The binder, an antibody Fv, covers a mostly helical surface of the ribosome-associated translation inhibitor RaiA from Pseudomonadota. Phenylalanines lie there among many charged side chains, with a short loop alongside.

Target sequence: METPLQISFRNMDPSEAVEANVREKASKLERFFDRITSCRVVIEAPHRHHHKGKLYNVRIDLTVPGKELVVTHSGPGNHAHEDVYVAIRDAFGAAARQLEDHARKIREA

Starting design: VH: QVQLVESGGGVVQPGRSLRLSCAASGFTFSDYGMHWVRQAPGKGLEWVAIIRYNGSGKYYADSVKGRFTISRDNSKNTLHLQMNSLRAEDTAIYYCARVNGSGDGRGYDDGMDVWGQGTTVTVSS VL: QSVLTQPPSVSEAPRQRVTISCSGSSSNIGLFNVNWYQQFPGKAPKLLIYYNNERPSGVSDRFSGSKSGTSASLAISGLQSEDEAYYYCAALDLDLAEEVFGGGTKLTVL

Computed backbone of the complex, before any changes:
Amino acid sequence: METPLQISFRNMDPSEAVEANVREKASKLERFFDRITSCRVVIEAPHRHHHKGKLYNVRIDLTVPGKELVVTHSGPGNHAHEDVYVAIRDAFGAAARQLEDHARKIREA
Amino acid sequence: QVQLVESGGGVVQPGRSLRLSCAASGFTFSDYGMHWVRQAPGKGLEWVAIIRYNGSGKYYADSVKGRFTISRDNSKNTLHLQMNSLRAEDTAIYYCARVNGSGDGRGYDDGMDVWGQGTTVTVSS
Amino acid sequence: QSVLTQPPSVSEAPRQRVTISCSGSSSNIGLFNVNWYQQFPGKAPKLLIYYNNERPSGVSDRFSGSKSGTSASLAISGLQSEDEAYYYCAALDLDLAEEVFGGGTKLTVL
């Protein structure tokens, strides 16, 4: 990915597999939207043991000319590997929708 | 007057290489992203590759990744496709096509508004 | 095996209306704009509809597009013999990171 990408992990150990997945998703997103100037991704595991199931939270902060887009998404909490990758996929899908809406708004202006 | 003209097609054996060119005229070439799209005989359209307006981003279909390289020379208004390790399934008409729309903030999802007439690549023994 | 599914052929009488469907998924049509291309035999494709329902300059208002959920539709009214062609839908696909096309629909004007 040519655009600066920062990946952070909260309440979990860093994972090379998860980081590689995030880098792949961000690279695919950059392919469709050529004006992304920065991308920050924060992946957070559920805190402590009091949750009903394990829900990962994925936050994506995107900077485009004139705007910062923020996406937050929690994945289903059934399976640690599957849940975190589902959460990442869904967060990047939401990011793609926000970028498309932004591009459409500029076009209509 | 806006025009794209492909060249460099031919008949080659499997495993060989071929380089396609696309000459652009009638518009500011360096403002537009460019695609290669192919069509096998009697089949539908298949996207091959895209290159950004300034050459910084290059992206490929999985079927050609690692074998094909897209490039551009904005000073000569030309787009290229280097095709290595050719296979029989690469047999197709290859079109170059212009990204619909130029400028900032656009997503690359408004299609391809100018197409060349294509150049034929046949890979056979 | 096309990622987007179109009927292989449709036909209708002159001056009538025909609709060509395009079915996709949440990773393509559900996220991105649908574009339509017209291709005559032996010719290059031509952009017919972009951004779901926008017409390029020079395309007749007899052509219209629509999108709902993960499906799209091309409508052609006042059918003419010169509308006989192949029609392809296309969109980006996030999961594949590719442009994806339908298999194409052959329109025959009876």

All structures and outcomes here are computational predictions, not experimental measurements. Numbering runs sequentially along each chain. Binder residues are marked heavy or light, and all others belong to the target. Each round is compared with the baseline, the best design so far, which changes only when a substitution improves on it.

Round 1. What does light Tyr51Leu do in CDR-L2?

Result: The design ranks about the same. The tyrosine hydrogen-bonds to Arg104 and lies against Arg104 and Arg107, whereas leucine only grazes Arg107. Heavy Tyr108 gains packing with the target's Phe32, which may offset the loss.

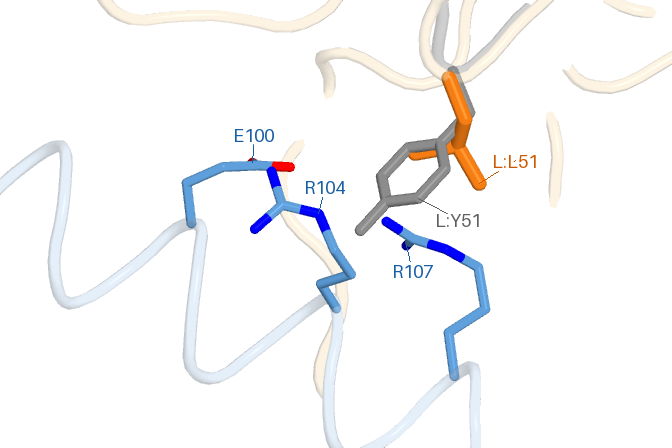
Light Tyr51Leu near Glu100, Arg104 and Arg107, with the old side chain gray, the new one orange and target residues blue. The close-ups each come from a single predicted structure, whose polar contacts are dashed; a bond that most other predictions lack is treated as absent in the text.

Round 2. How does heavy Tyr59Gly, in CDR-H2, fare?

Result: The design is less likely to bind, by the model. The tyrosine rests against Arg31, and with glycine the binder cannot be placed reliably. An aromatic ring makes a good surface for arginine, and removing it probably leaves Arg31 unsupported.

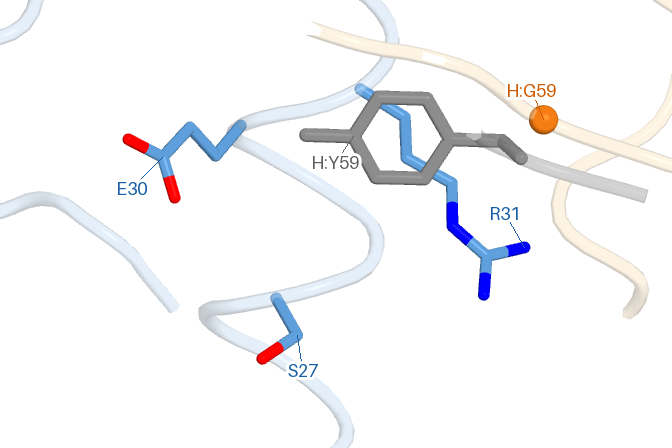
Heavy Tyr59Gly beside Ser27, Glu30 and Arg31.

Round 3. What follows from light Glu98Met in CDR-L3?

Result: The predicted effect is neutral. Glutamate only brushes the target's Arg31 and Phe32, and methionine brushes Phe32 alone, so the charge seems to matter little. Elsewhere, heavy Arg106 meets Ile106, while heavy Trp47 loses contact with Arg31.

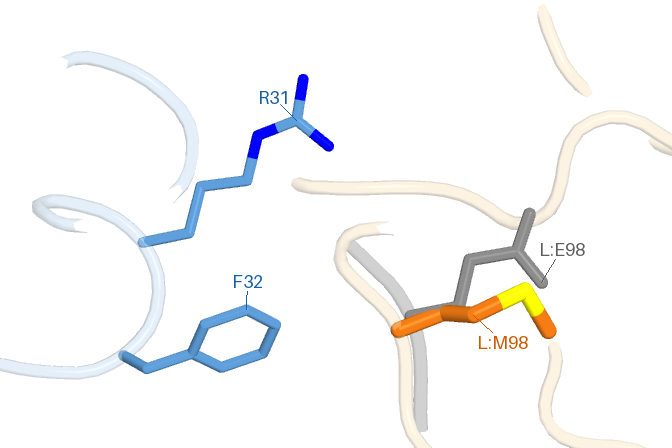
Light Glu98Met with the target's Arg31 and Phe32.

Round 4. What about heavy Ile50Leu in CDR-H2?

Result: The ranking hardly moves. Isoleucine is just within reach of Arg31, and leucine makes no lasting contact, suggesting a peripheral position. A salt bridge appears between heavy Arg52 and Asp34 without lifting the design.

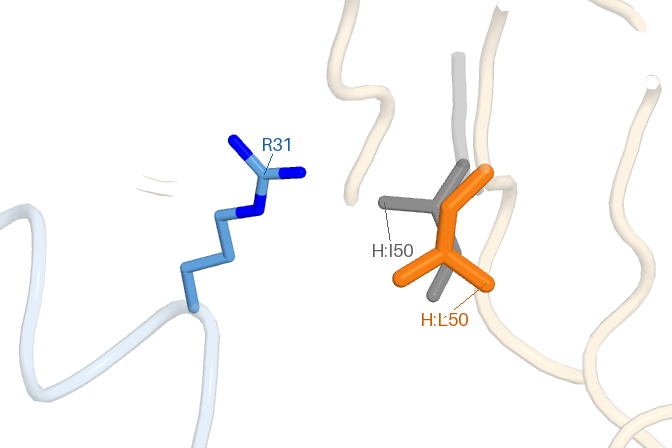
Heavy Ile50Leu near Arg31.

Round 5. What happens with heavy Asp109Lys, a charge reversal in CDR-H3?

Result: By the model, binding is about as likely as before. Aspartate sits near the similarly charged Glu100, while lysine lies against Phe33 and Glu100. Light Glu54 gains a salt bridge with Arg104, but light Tyr51 loses its hydrogen bond there, and heavy Lys65 approaches the positive Arg31. Such gains and losses may cancel.

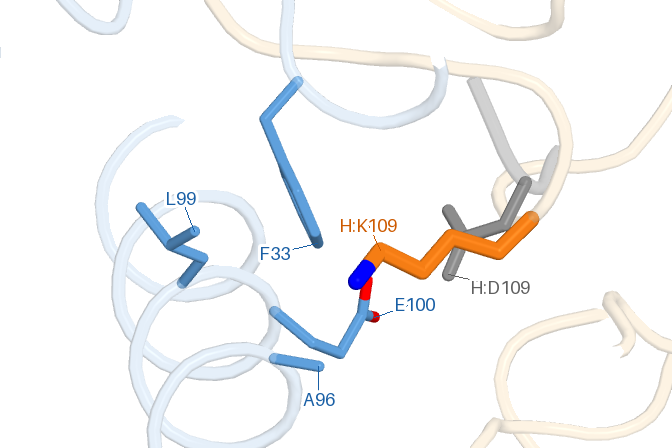
Heavy Asp109Lys among Phe33, Ala96, Leu99 and Glu100.

Round 6. How does the design respond to light Asp95Tyr in CDR-L3?

Result: It ranks level with the baseline. Both residues hydrogen-bond to Lys28 through their backbone, an interaction that needs no particular side chain. Tyrosine adds packing against Arg89, while heavy Trp47 loses its contact with Arg31.

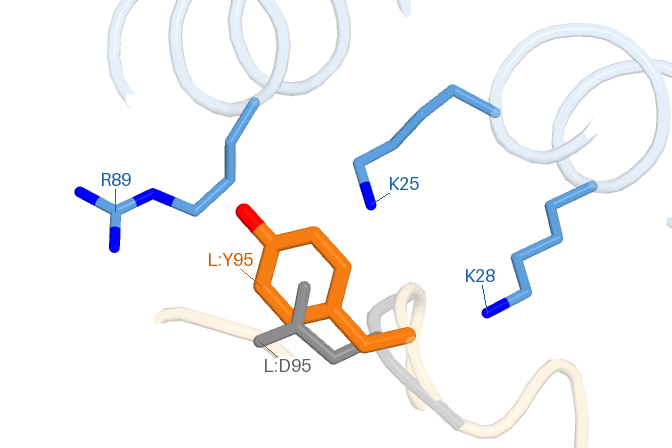
Light Asp95Tyr near Lys25, Lys28 and Arg89.

Round 7. What is the effect of light Ala97Trp, further along that loop?

Result: The predicted effect is negative. Alanine nestles against Lys28, and its backbone hydrogen-bonds to Arg31. With tryptophan, the model finds no dependable arrangement of the complex, perhaps because the large ring cannot fit where the loop runs so close to the helix.

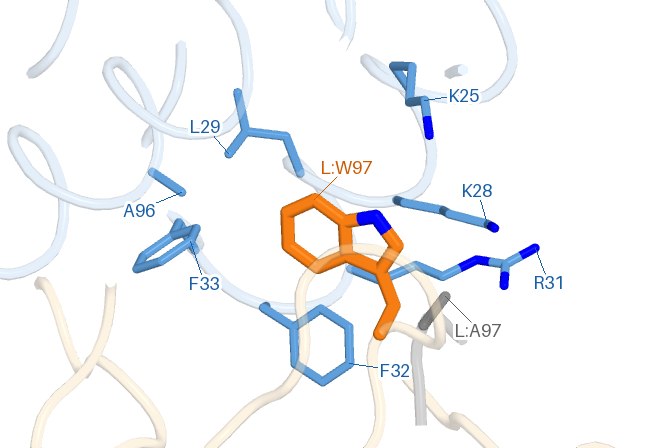
Light Ala97Trp with nearby target residues, including Lys28, Arg31 and Phe32.

Round 8. What does light Asp95Val do?

Result: This design ranks worse. Aspartate's backbone bonds to Lys28, but the valine complex is too uncertain for its contacts to be read. Lost charge alone is an unlikely cause, since tyrosine is tolerated. Valine branches next to the backbone and may disturb the loop's shape.

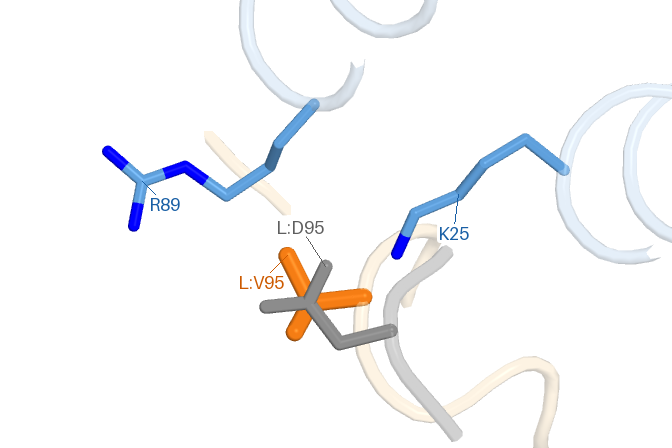
Light Asp95Val near Lys25 and Arg89.

Round 9. And light Ala97Ile?

Result: Binding becomes less likely, by the model. Alanine's close fit against Lys28 and Arg31 again gives way to an uncertain placement. With both isoleucine and tryptophan doing poorly, the position appears to have room only for a small side chain.

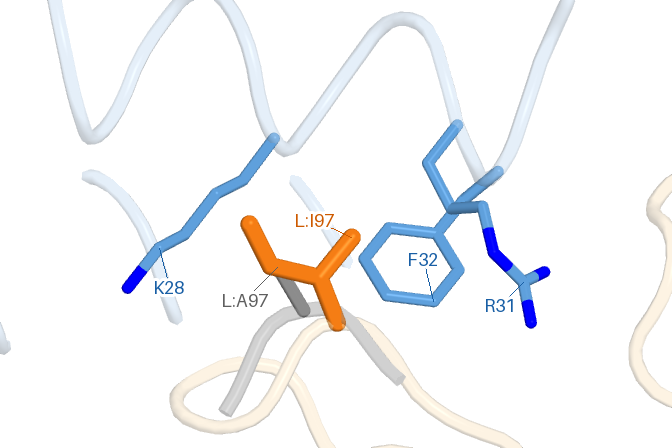
Light Ala97Ile beside the target's Lys28, Arg31 and Phe32.

Round 10. What comes of heavy Gly101Gln in CDR-H3?

Result: The predicted effect is positive, and this design becomes the baseline. Neither residue touches the target consistently, so direct contacts do not explain the gain. Heavy Arg106 no longer sits close to the like-charged Arg107, but heavy Asp104 loses its salt bridge with Arg35, and heavy Trp47 leaves Arg31. Replacing a flexible glycine may favor a different loop conformation.

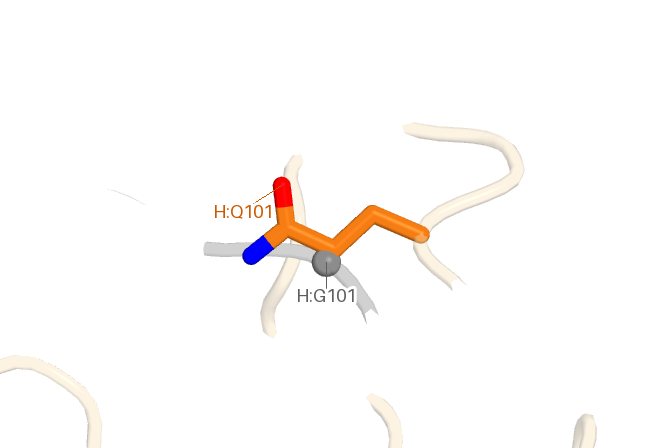
Heavy Gly101Gln, with no target residue near enough to be drawn.

Round 11. How does light Tyr51Leu behave with heavy Gln101 present?

Result: Once more, the ranking is essentially unchanged. Tyrosine's hydrogen bond to Arg104 and packing on Arg104 and Arg107 shrink to glancing contacts. Heavy Gln101 and heavy Arg106 now lean on Arg107, while heavy Asp110 nears the negative Glu100 and light Leu31 leaves Arg97. The tyrosine looks dispensable in both settings.

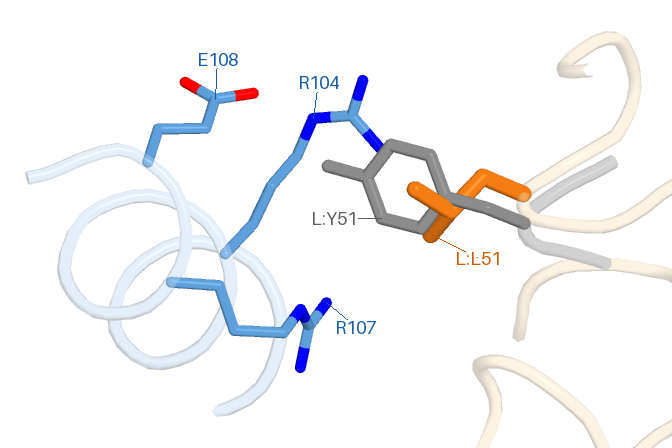
Light Tyr51Leu near Arg104, Arg107 and Glu108.

Round 12. What happens with light Leu94Arg in CDR-L3?

Result: The design is much less likely to bind, by the model. Leucine sits against the target's Leu29 and Phe32, and with arginine no trustworthy complex emerges. Forcing a charged group into this hydrophobic patch is probably costly.

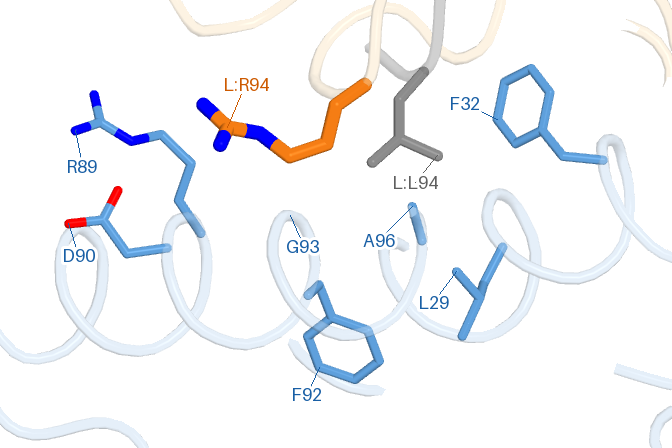
Light Leu94Arg among target residues including Leu29, Phe32, Arg89 and Phe92.

Round 13. What does light Leu31Gly do in CDR-L1?

Result: The predicted effect is strongly negative. Leucine lies along Arg97, whose long side chain offers a nonpolar surface below its charged tip. With glycine the binder's position is uncertain, plausibly because that packing is gone and the loop is looser.

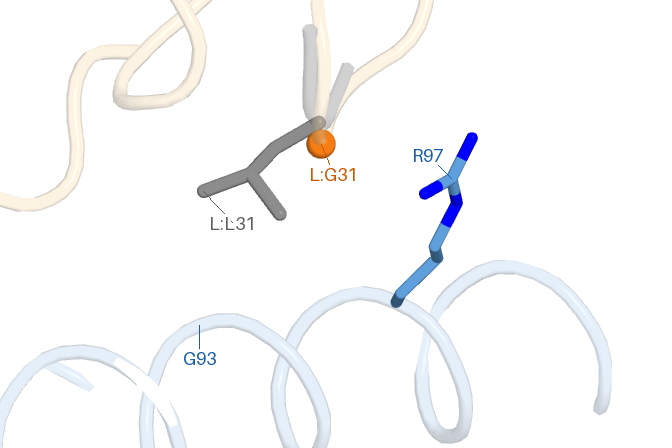
Light Leu31Gly near Gly93 and Arg97.

Round 14. What about light Leu31Ile at the same position?

Result: The design ranks far better and takes over as the baseline, with heavy Gln101 retained. Isoleucine keeps leucine's contact with Arg97 and adds Ala96, while light Phe32 gains packing against Glu100. Taken with the glycine result, this suggests that the site needs hydrophobic bulk and that isoleucine's shape suits the helix more closely.

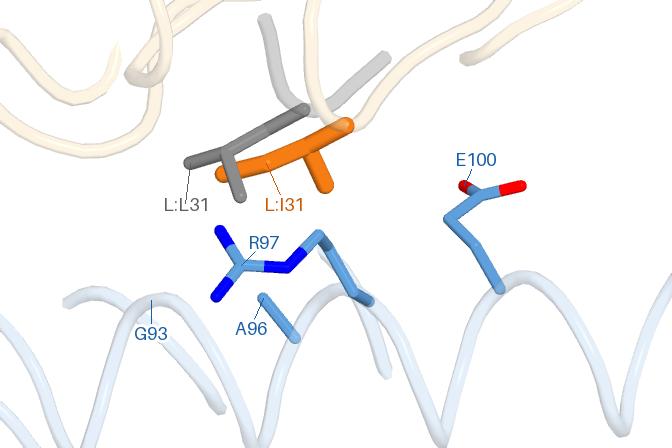
Light Leu31Ile beside Gly93, Ala96, Arg97 and Glu100.

Round 15. How does light Leu92Trp fare in CDR-L3?

Result: It ranks far worse. Leucine presses against the target's Phe32, whereas tryptophan only skims Arg31 and Phe32. Light Phe32 loses its packing with Phe33 and Glu100, and heavy Lys65 and heavy Arg106 approach the like-charged Arg31 and Arg107, respectively. The broad, rigid ring seems to push the interface out of alignment.

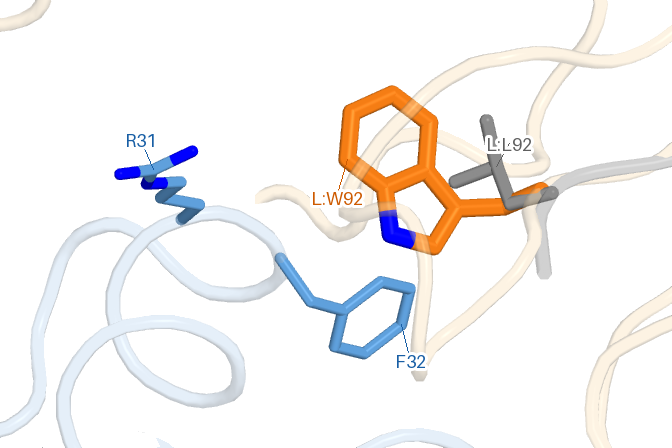
Light Leu92Trp with the target's Arg31 and Phe32.

Round 16. And light Leu92Lys?

Result: This design is more likely to bind, by the model, and becomes the baseline. Like leucine, lysine rests on the target's Phe32, presumably through a slender carbon chain that fits where tryptophan does not.

Salt bridges form from heavy Arg52 to Asp34 and from light Asp95 to Arg89, and light Asn33 hydrogen-bonds to Glu100. Heavy Asp109 no longer lies close to the like-charged Glu100, although heavy Asp110 loses its salt bridge with Arg107 and light Tyr51 its packing on Arg104. The benefit may come from these wider adjustments.

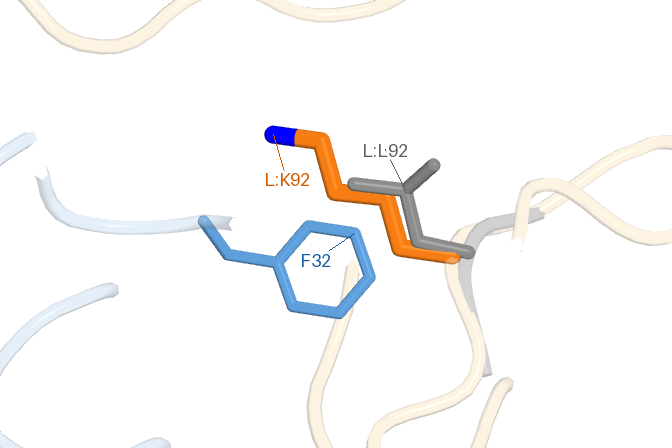
Light Leu92Lys beside the target's Phe32.

The best design overall carries heavy Gly101Gln + light Leu31Ile + light Leu92Lys. It ranks far better than the starting design, and its interface is predicted with confidence.

Final design: VH: QVQLVESGGGVVQPGRSLRLSCAASGFTFSDYGMHWVRQAPGKGLEWVAIIRYNGSGKYYADSVKGRFTISRDNSKNTLHLQMNSLRAEDTAIYYCARVNQSGDGRGYDDGMDVWGQGTTVTVSS VL: QSVLTQPPSVSEAPRQRVTISCSGSSSNIGIFNVNWYQQFPGKAPKLLIYYNNERPSGVSDRFSGSKSGTSASLAISGLQSEDEAYYYCAAKDLDLAEEVFGGGTKLTVL

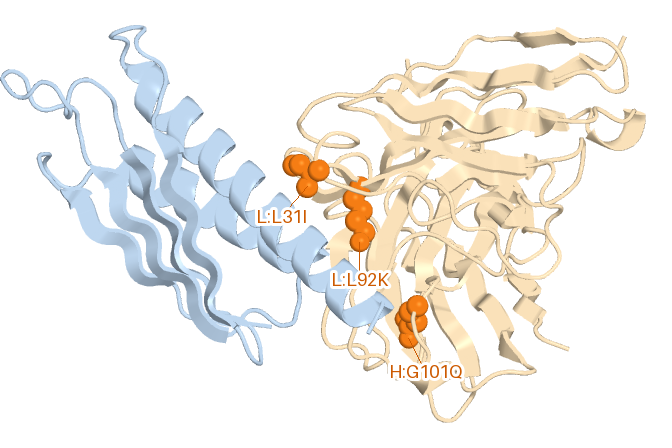
The whole final complex, with the target pale blue, the binder pale orange and the side chains that differ from the start as orange spheres.

So what does RaiA want from a binder? The predictions favor close nonpolar packing, supplied mainly by the light chain. That means isoleucine at light 31 against Ala96 and Arg97, leucine at light 94 against Leu29, Phe32 and Ala96, and lysine at light 92 against Phe32. Light Phe32, never varied, covers the target's Phe32, Phe33 and Glu100. The model also prefers a small residue at light 97 beside Lys28, tyrosine at heavy 59 against Arg31, and glutamine over glycine at heavy 101.

Polar contacts surround this core in the final model: heavy Arg52 with Glu30 and Asp34, light Asn33 with Glu100, light Asp95 with Lys28 and Arg89, and light Glu99 with Arg31. Heavy 50, heavy 109, light 51 and light 98 tolerate the replacements tried.

The predictions argue against glycine at light 31 or heavy 59, arginine at light 94, tryptophan at light 92, valine at light 95 and bulky side chains at light 97.